Mutating a minibinder against a CheY-like receiver domain

The site on this target, a CheY-like receiver domain-containing protein from Acidobacteriaceae, mixes exposed hydrophobic side chains with polar and charged ones. A binder must cover the former without stripping water from the latter and leaving them unpaired. Our 65-residue minibinder meets this surface with two helices. All structures and binding outcomes here are computed, not measured.

Target sequence: MRPKKVILCVNNNEQELSVLRFMLMTNGYRVLSASNGHEAIAIFANAPQVDLVLADTTMPGMNGVQFAERLKRVRYHAPTILLGDAQAMNGDIHVADAVLARKNCSSQELLERIKVMSARKRGPRKGAMRMPPMEQLAAAS

Starting binder sequence: QFFFFDFSSSGSGKEDILRQLAILEELMEQMERLYRKGLISKKTFEEQKKSFREQVSKLWDKLMQ

Predicted structure:
Amino acid sequence: MRPKKVILCVNNNEQELSVLRFMLMTNGYRVLSASNGHEAIAIFANAPQVDLVLADTTMPGMNGVQFAERLKRVRYHAPTILLGDAQAMNGDIHVADAVLARKNCSSQELLERIKVMSARKRGPRKGAMRMPPMEQLAAAS
Amino acid sequence: QFFFFDFSSSGSGKEDILRQLAILEELMEQMERLYRKGLISKKTFEEQKKSFREQVSKLWDKLMQ
């Protein structure tokens, strides 16, 4: 049995989260859900594995950029996709691995991005994985 | 044998999307139970899962408009 990839979905819109969760589950993913950035950080810090984070940019109390910055302080990196409105997030969006505009974000485009980014490419690049030996830190909440 | 219920005339709103999602979730649970009990074949199970994936993708596309 092959282990399923684990996607952490962070979105305060209950409707979007429900559809997104079901869509990912039917495509063979395990899904962890959070309705805000603080909850998501706690889940991410305590989960055995998160292969990709998909977060809405308009989270209460912590926007998507702030959330992505907080995730970098947890010991391991998970690819992060920010889903946002057309008014482009203000701030240092380079902390996320991809930014998708909510308008025209088809299921096909989203699922393809998740498939590629969660696959953990161990590229033909020499020394591509420069991460130090695993240092497992509790999350910096 | 009909594990498919289609309200693709979704017309008017996001509340309709939630209703369709709930129906799809219930139907998928029933299908999984039948498969675990050996009452439907693996081929039928996979074909129905594909149909559910297509329907949920349409719900997402409507939600993102």

Each design makes one mutation in the reference, the best binder so far, and is compared with it. The starting binder is the first reference.

Design 1. p.Leu63His replaces a helix 2 leucine that rests on target Glu16 and Val19. The mutation is expected to lower affinity. Histidine hydrogen-bonds to target Gln15 but loses both packing contacts, apparently a poor exchange.

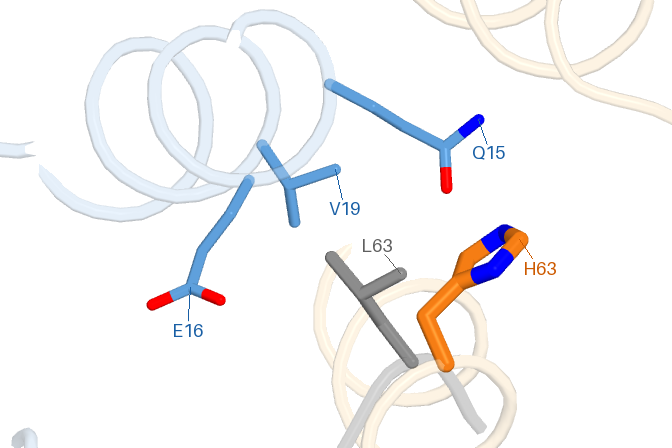
p.Leu63His, with the old side chain gray, the new one orange, and target Gln15, Glu16 and Val19 blue. Here and below, any dashes link polar atoms that lie close in one sampled model; the text goes by what most predictions agree on, which may be fewer bonds.

Design 2. p.Leu63Arg puts a positive charge where that leucine meets target Glu16 and Val19. Swapping it in is predicted to leave a far weaker binder. Arginine cannot be placed reliably, so its contacts are unknown, but the position seems to prefer a nonpolar side chain despite the nearby acid.

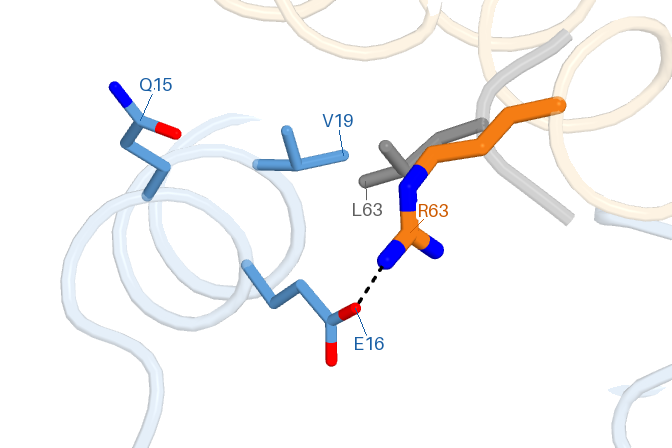
p.Leu63Arg beside target Gln15, Glu16 and Val19.

Design 3. p.Leu18Ala shortens a helix 1 side chain lying against target Gln15. In silico, it should raise affinity, and it becomes the reference. Alanine only grazes Gln15, while binder Ile17 now packs against it. Less bulk may let the helix settle more comfortably.

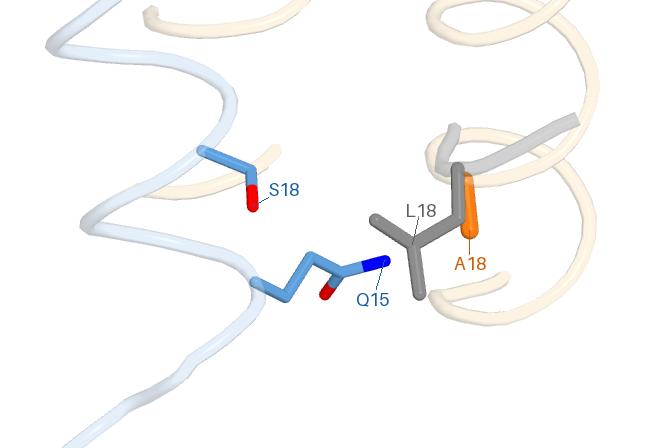
p.Leu18Ala beside target Gln15 and Ser18.

Design 4. p.Lys14Glu reverses the charge of a helix 1 residue that touches target Gln15 and hydrogen-bonds to it through the binder's backbone. The change is modelled as roughly neutral for binding and is not kept. The packing goes but the bond survives, probably because it needs no particular side chain.

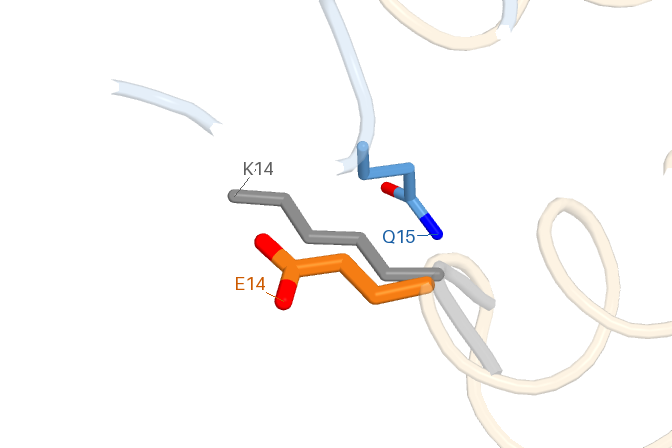
p.Lys14Glu beside target Gln15.

Design 5. p.Trp60Phe alters the helix 2 tryptophan that nestles among target Val19, Leu20, Met23, Leu83, Ser107 and Leu110 and hydrogen-bonds to the backbone of target Cys105. Affinity is expected to fall. Phenylalanine keeps most of these neighbors and packs against target Cys105 and Ser106, but it misses Leu83 and lacks the indole NH that donates the bond. Either loss could explain the result.

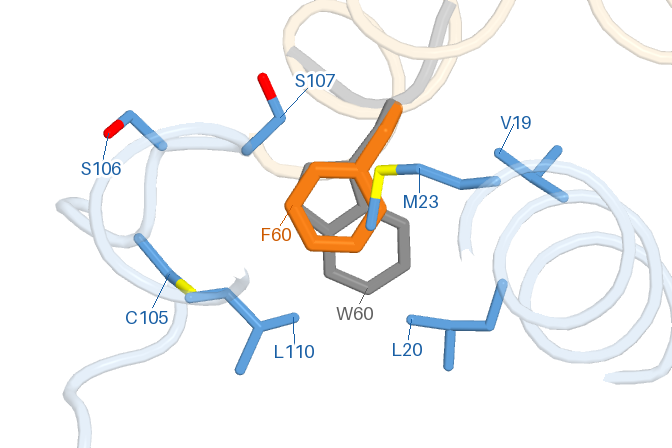
p.Trp60Phe among target Val19, Leu20, Met23, Cys105, Ser106, Ser107 and Leu110.

Design 6. p.Ile17Asn places an amide where helix 1 leans on target Gln15. The swap is predicted to weaken the binder. Asparagine hardly reaches Gln15, suggesting that nonpolar packing is useful here even against a polar residue.

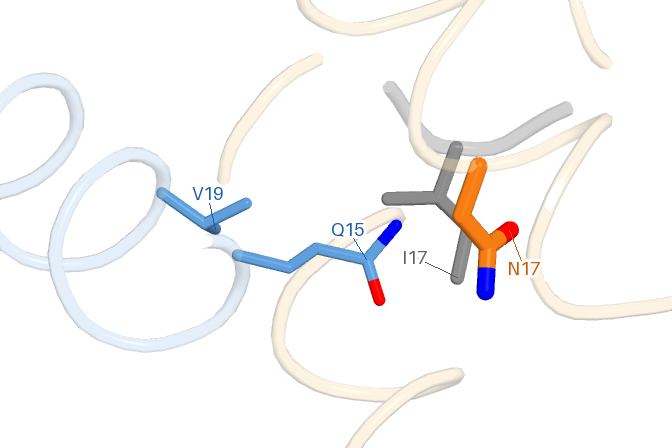
p.Ile17Asn near target Gln15 and Val19.

Design 7. p.Val56Ala trims a helix 2 residue contacting target Phe22 and Met23. In silico, affinity should rise, and the mutation joins p.Leu18Ala in the reference. Alanine keeps both contacts, and binder Met28 picks up packing against target Thr26. A closer fit may be responsible, as may alanine's greater tendency to form helices.

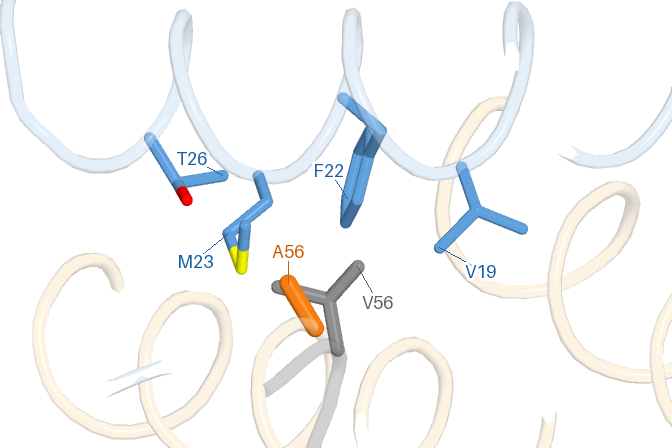
p.Val56Ala with target Val19, Phe22, Met23 and Thr26.

Design 8. p.Glu46Asp shortens a helix 2 acid that has no lasting contact with the target. The change is computed to be about neutral and is set aside. Aspartate also finds no steady partner, so the interface probably feels little difference.

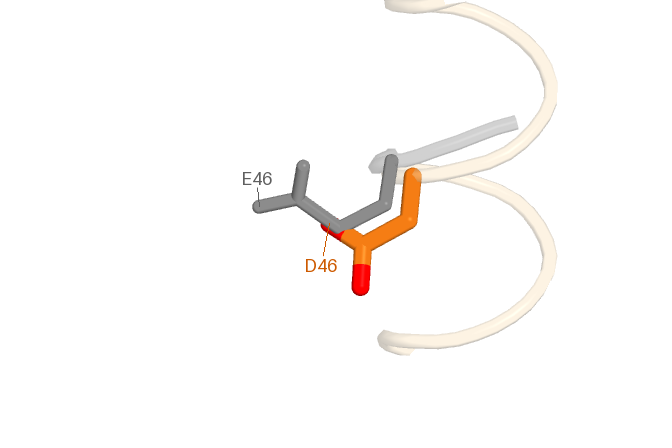
p.Glu46Asp, with no target residue near enough to draw.

Design 9. p.Arg53Asn removes a charge from helix 2, where arginine lies along target Thr26 and Asn27. It is expected to leave affinity intact, and the reference stands. Asparagine touches and hydrogen-bonds to both, and also bonds to the backbone of target Met23, while binder Met28 leaves Thr26. The new bonds may only repay the lost packing and the cost of shedding water.

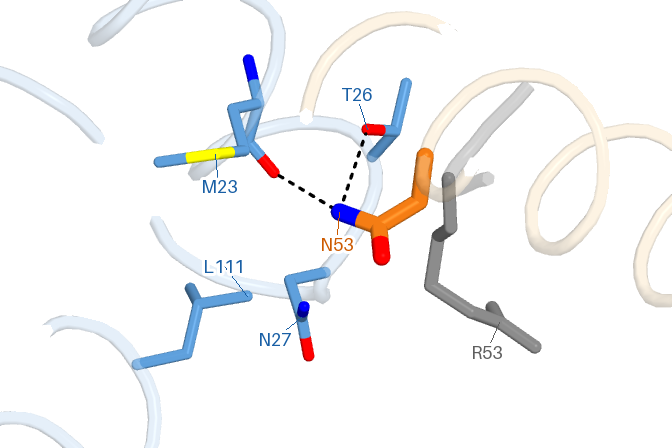
p.Arg53Asn with target Met23, Thr26, Asn27 and Leu111.

Design 10. p.Trp60Arg exchanges the ring that fills the target's hydrophobic pocket and bonds to its Cys105 backbone. Swapping in arginine is predicted to give a far weaker binder. No dependable bound arrangement emerges, plausibly because burying a charge among nonpolar side chains is costly.

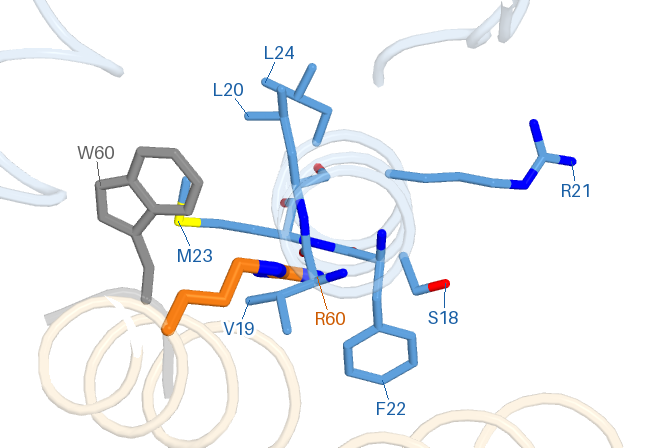
p.Trp60Arg overlaid on the reference pose, with target residues Ser18 through Leu24.

Design 11. p.Leu21Phe enlarges a helix 1 residue seated against target Ser18, Val19 and Phe22. In silico, it should lower affinity. The ring keeps these partners, but packing is lost between binder Lys14 and target Gln15, and between binder Trp60 and target Val19. The extra bulk may push other parts of the interface apart.

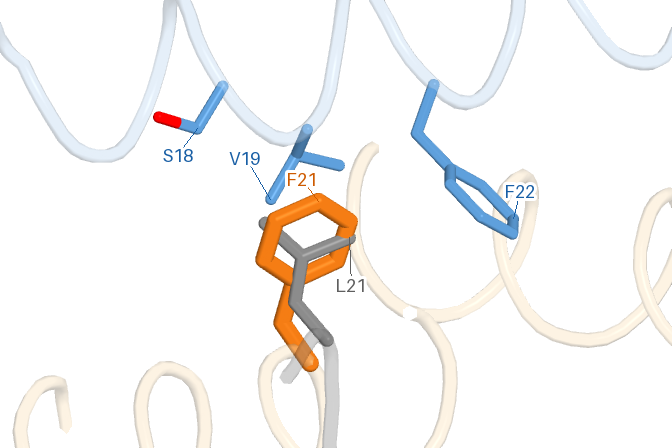
p.Leu21Phe beside target Ser18, Val19 and Phe22.

Design 12. p.Met64Ile introduces a branched side chain where the end of helix 2 touches target Glu16. The change is predicted to be essentially neutral and is not carried forward. Isoleucine contacts target Arg102 and Cys105 instead, seemingly an even trade.

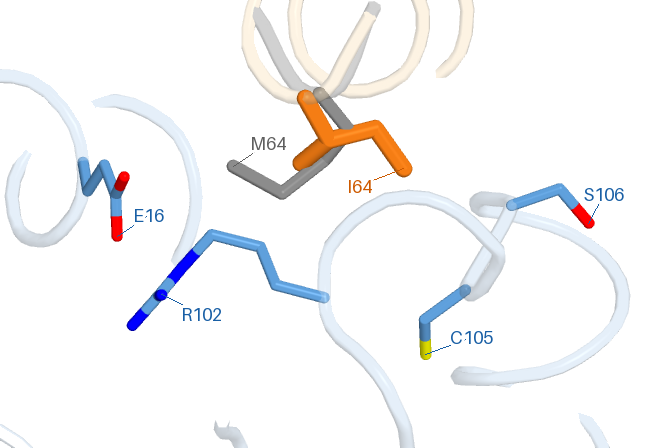
p.Met64Ile with target Glu16, Arg102, Cys105 and Ser106.

Design 13. p.Leu59Tyr puts an aromatic ring at a helix 2 position that just brushes target Val19. It is expected to lower affinity. Tyrosine packs against Val19, binder Glu25 forms a salt bridge with target Arg21, and binder Glu25 and Glu29 reach target Met25. However, binder Lys14 loses its bond to target Gln15, and binder Met28 leaves target Phe22 and Thr26. The ring may tilt the binder into a poorer overall fit.

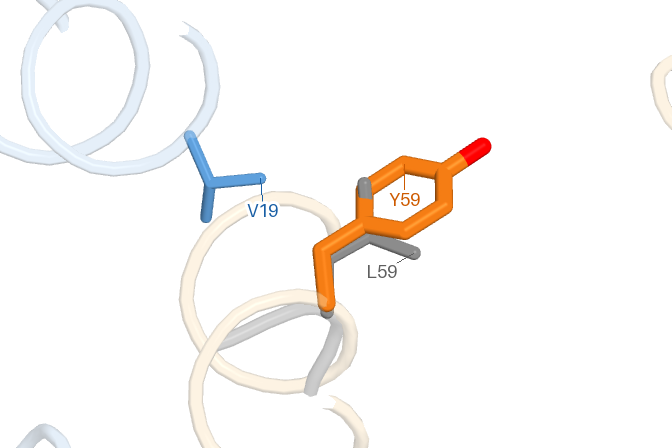
p.Leu59Tyr beside target Val19.

Design 14. p.Arg53Gln offers a neutral amide in place of the arginine against target Thr26 and Asn27. The swap is predicted to leave an equally good binder, so arginine stays. Glutamine retains both contacts and hydrogen-bonds to the Thr26 backbone. As with asparagine, the charge appears dispensable.

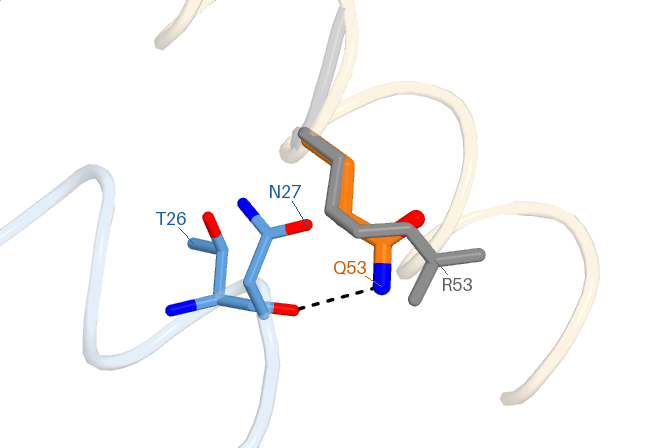
p.Arg53Gln beside target Thr26 and Asn27.

Design 15. p.Phe52Ile replaces a helix 2 ring that skims target Phe22 and Thr26. In silico, it should raise affinity, and it enters the reference. Isoleucine packs against Phe22, suggesting that its compact, branched shape suits this space better.

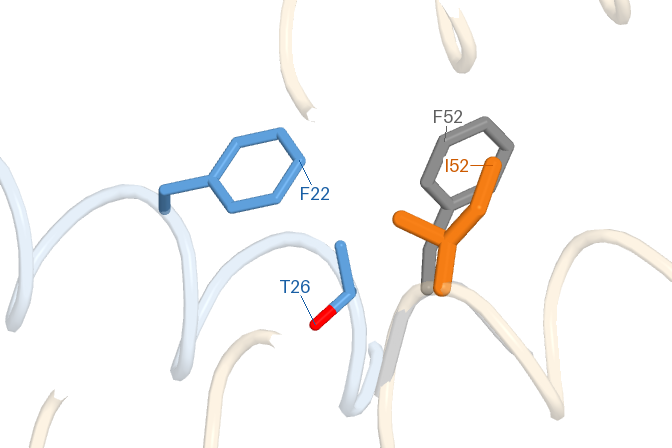
p.Phe52Ile beside target Phe22 and Thr26.

Design 16. p.Ser57Tyr enlarges a helix 2 residue in faint contact with target Met23, Ser107 and Leu111. The change is modelled as about neutral for binding and is not adopted. Tyrosine packs against all of them and hydrogen-bonds to target Asn27. These contacts do not explain the absence of a gain.

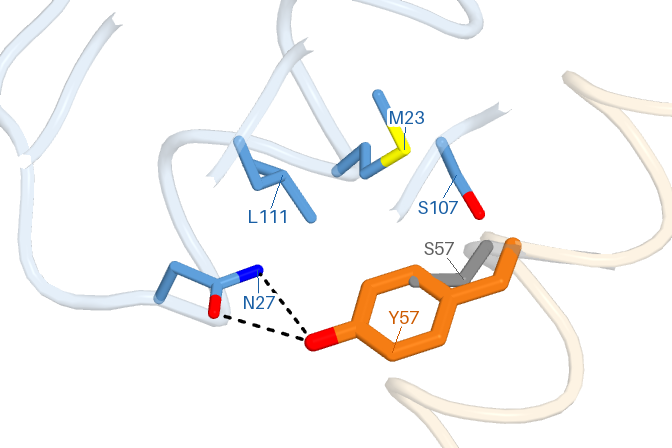
p.Ser57Tyr with target Met23, Asn27, Ser107 and Leu111.

The best binder overall is design 15, carrying p.Leu18Ala + p.Phe52Ile + p.Val56Ala. It is predicted to bind far better than the starting binder, and its interface is modelled with confidence.

Final binder sequence: QFFFFDFSSSGSGKEDIARQLAILEELMEQMERLYRKGLISKKTFEEQKKSIREQASKLWDKLMQ

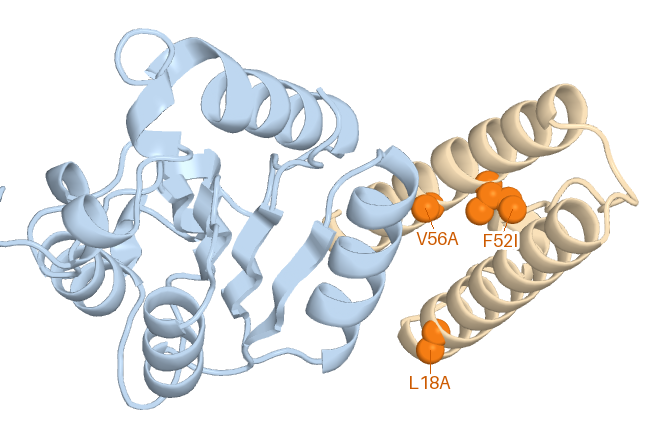
The final complex, with the target pale blue, the binder pale orange, and side chains that differ from the start as orange spheres.

Against this target, the predictions favor a binder anchored by Trp60, which combines hydrophobic pocket filling with a hydrogen bond to the target's Cys105 backbone. They favor aliphatic side chains nearby: binder Leu21 and Leu63 on target Val19, binder Ile52 on target Phe22, and binder Ile17 near target Gln15. Binder positions 18 and 56 do better with alanine than with their larger starting residues. Binder Leu24, Glu25 and Met28 also cover target Phe22, and binder Asp61 hydrogen-bonds to target Ser107, though no mutation tests these roles.

At the polar edges, the models tolerate either charge at binder position 14, whose backbone bonds to target Gln15, and arginine or an amide at binder position 53. They disfavor a smaller ring or a positive charge at binder position 60, polar replacements at 17 and 63, and aromatic bulk at 21 and 59. Overall, they favor a close nonpolar fit that preserves the rest of the interface over simply adding contacts.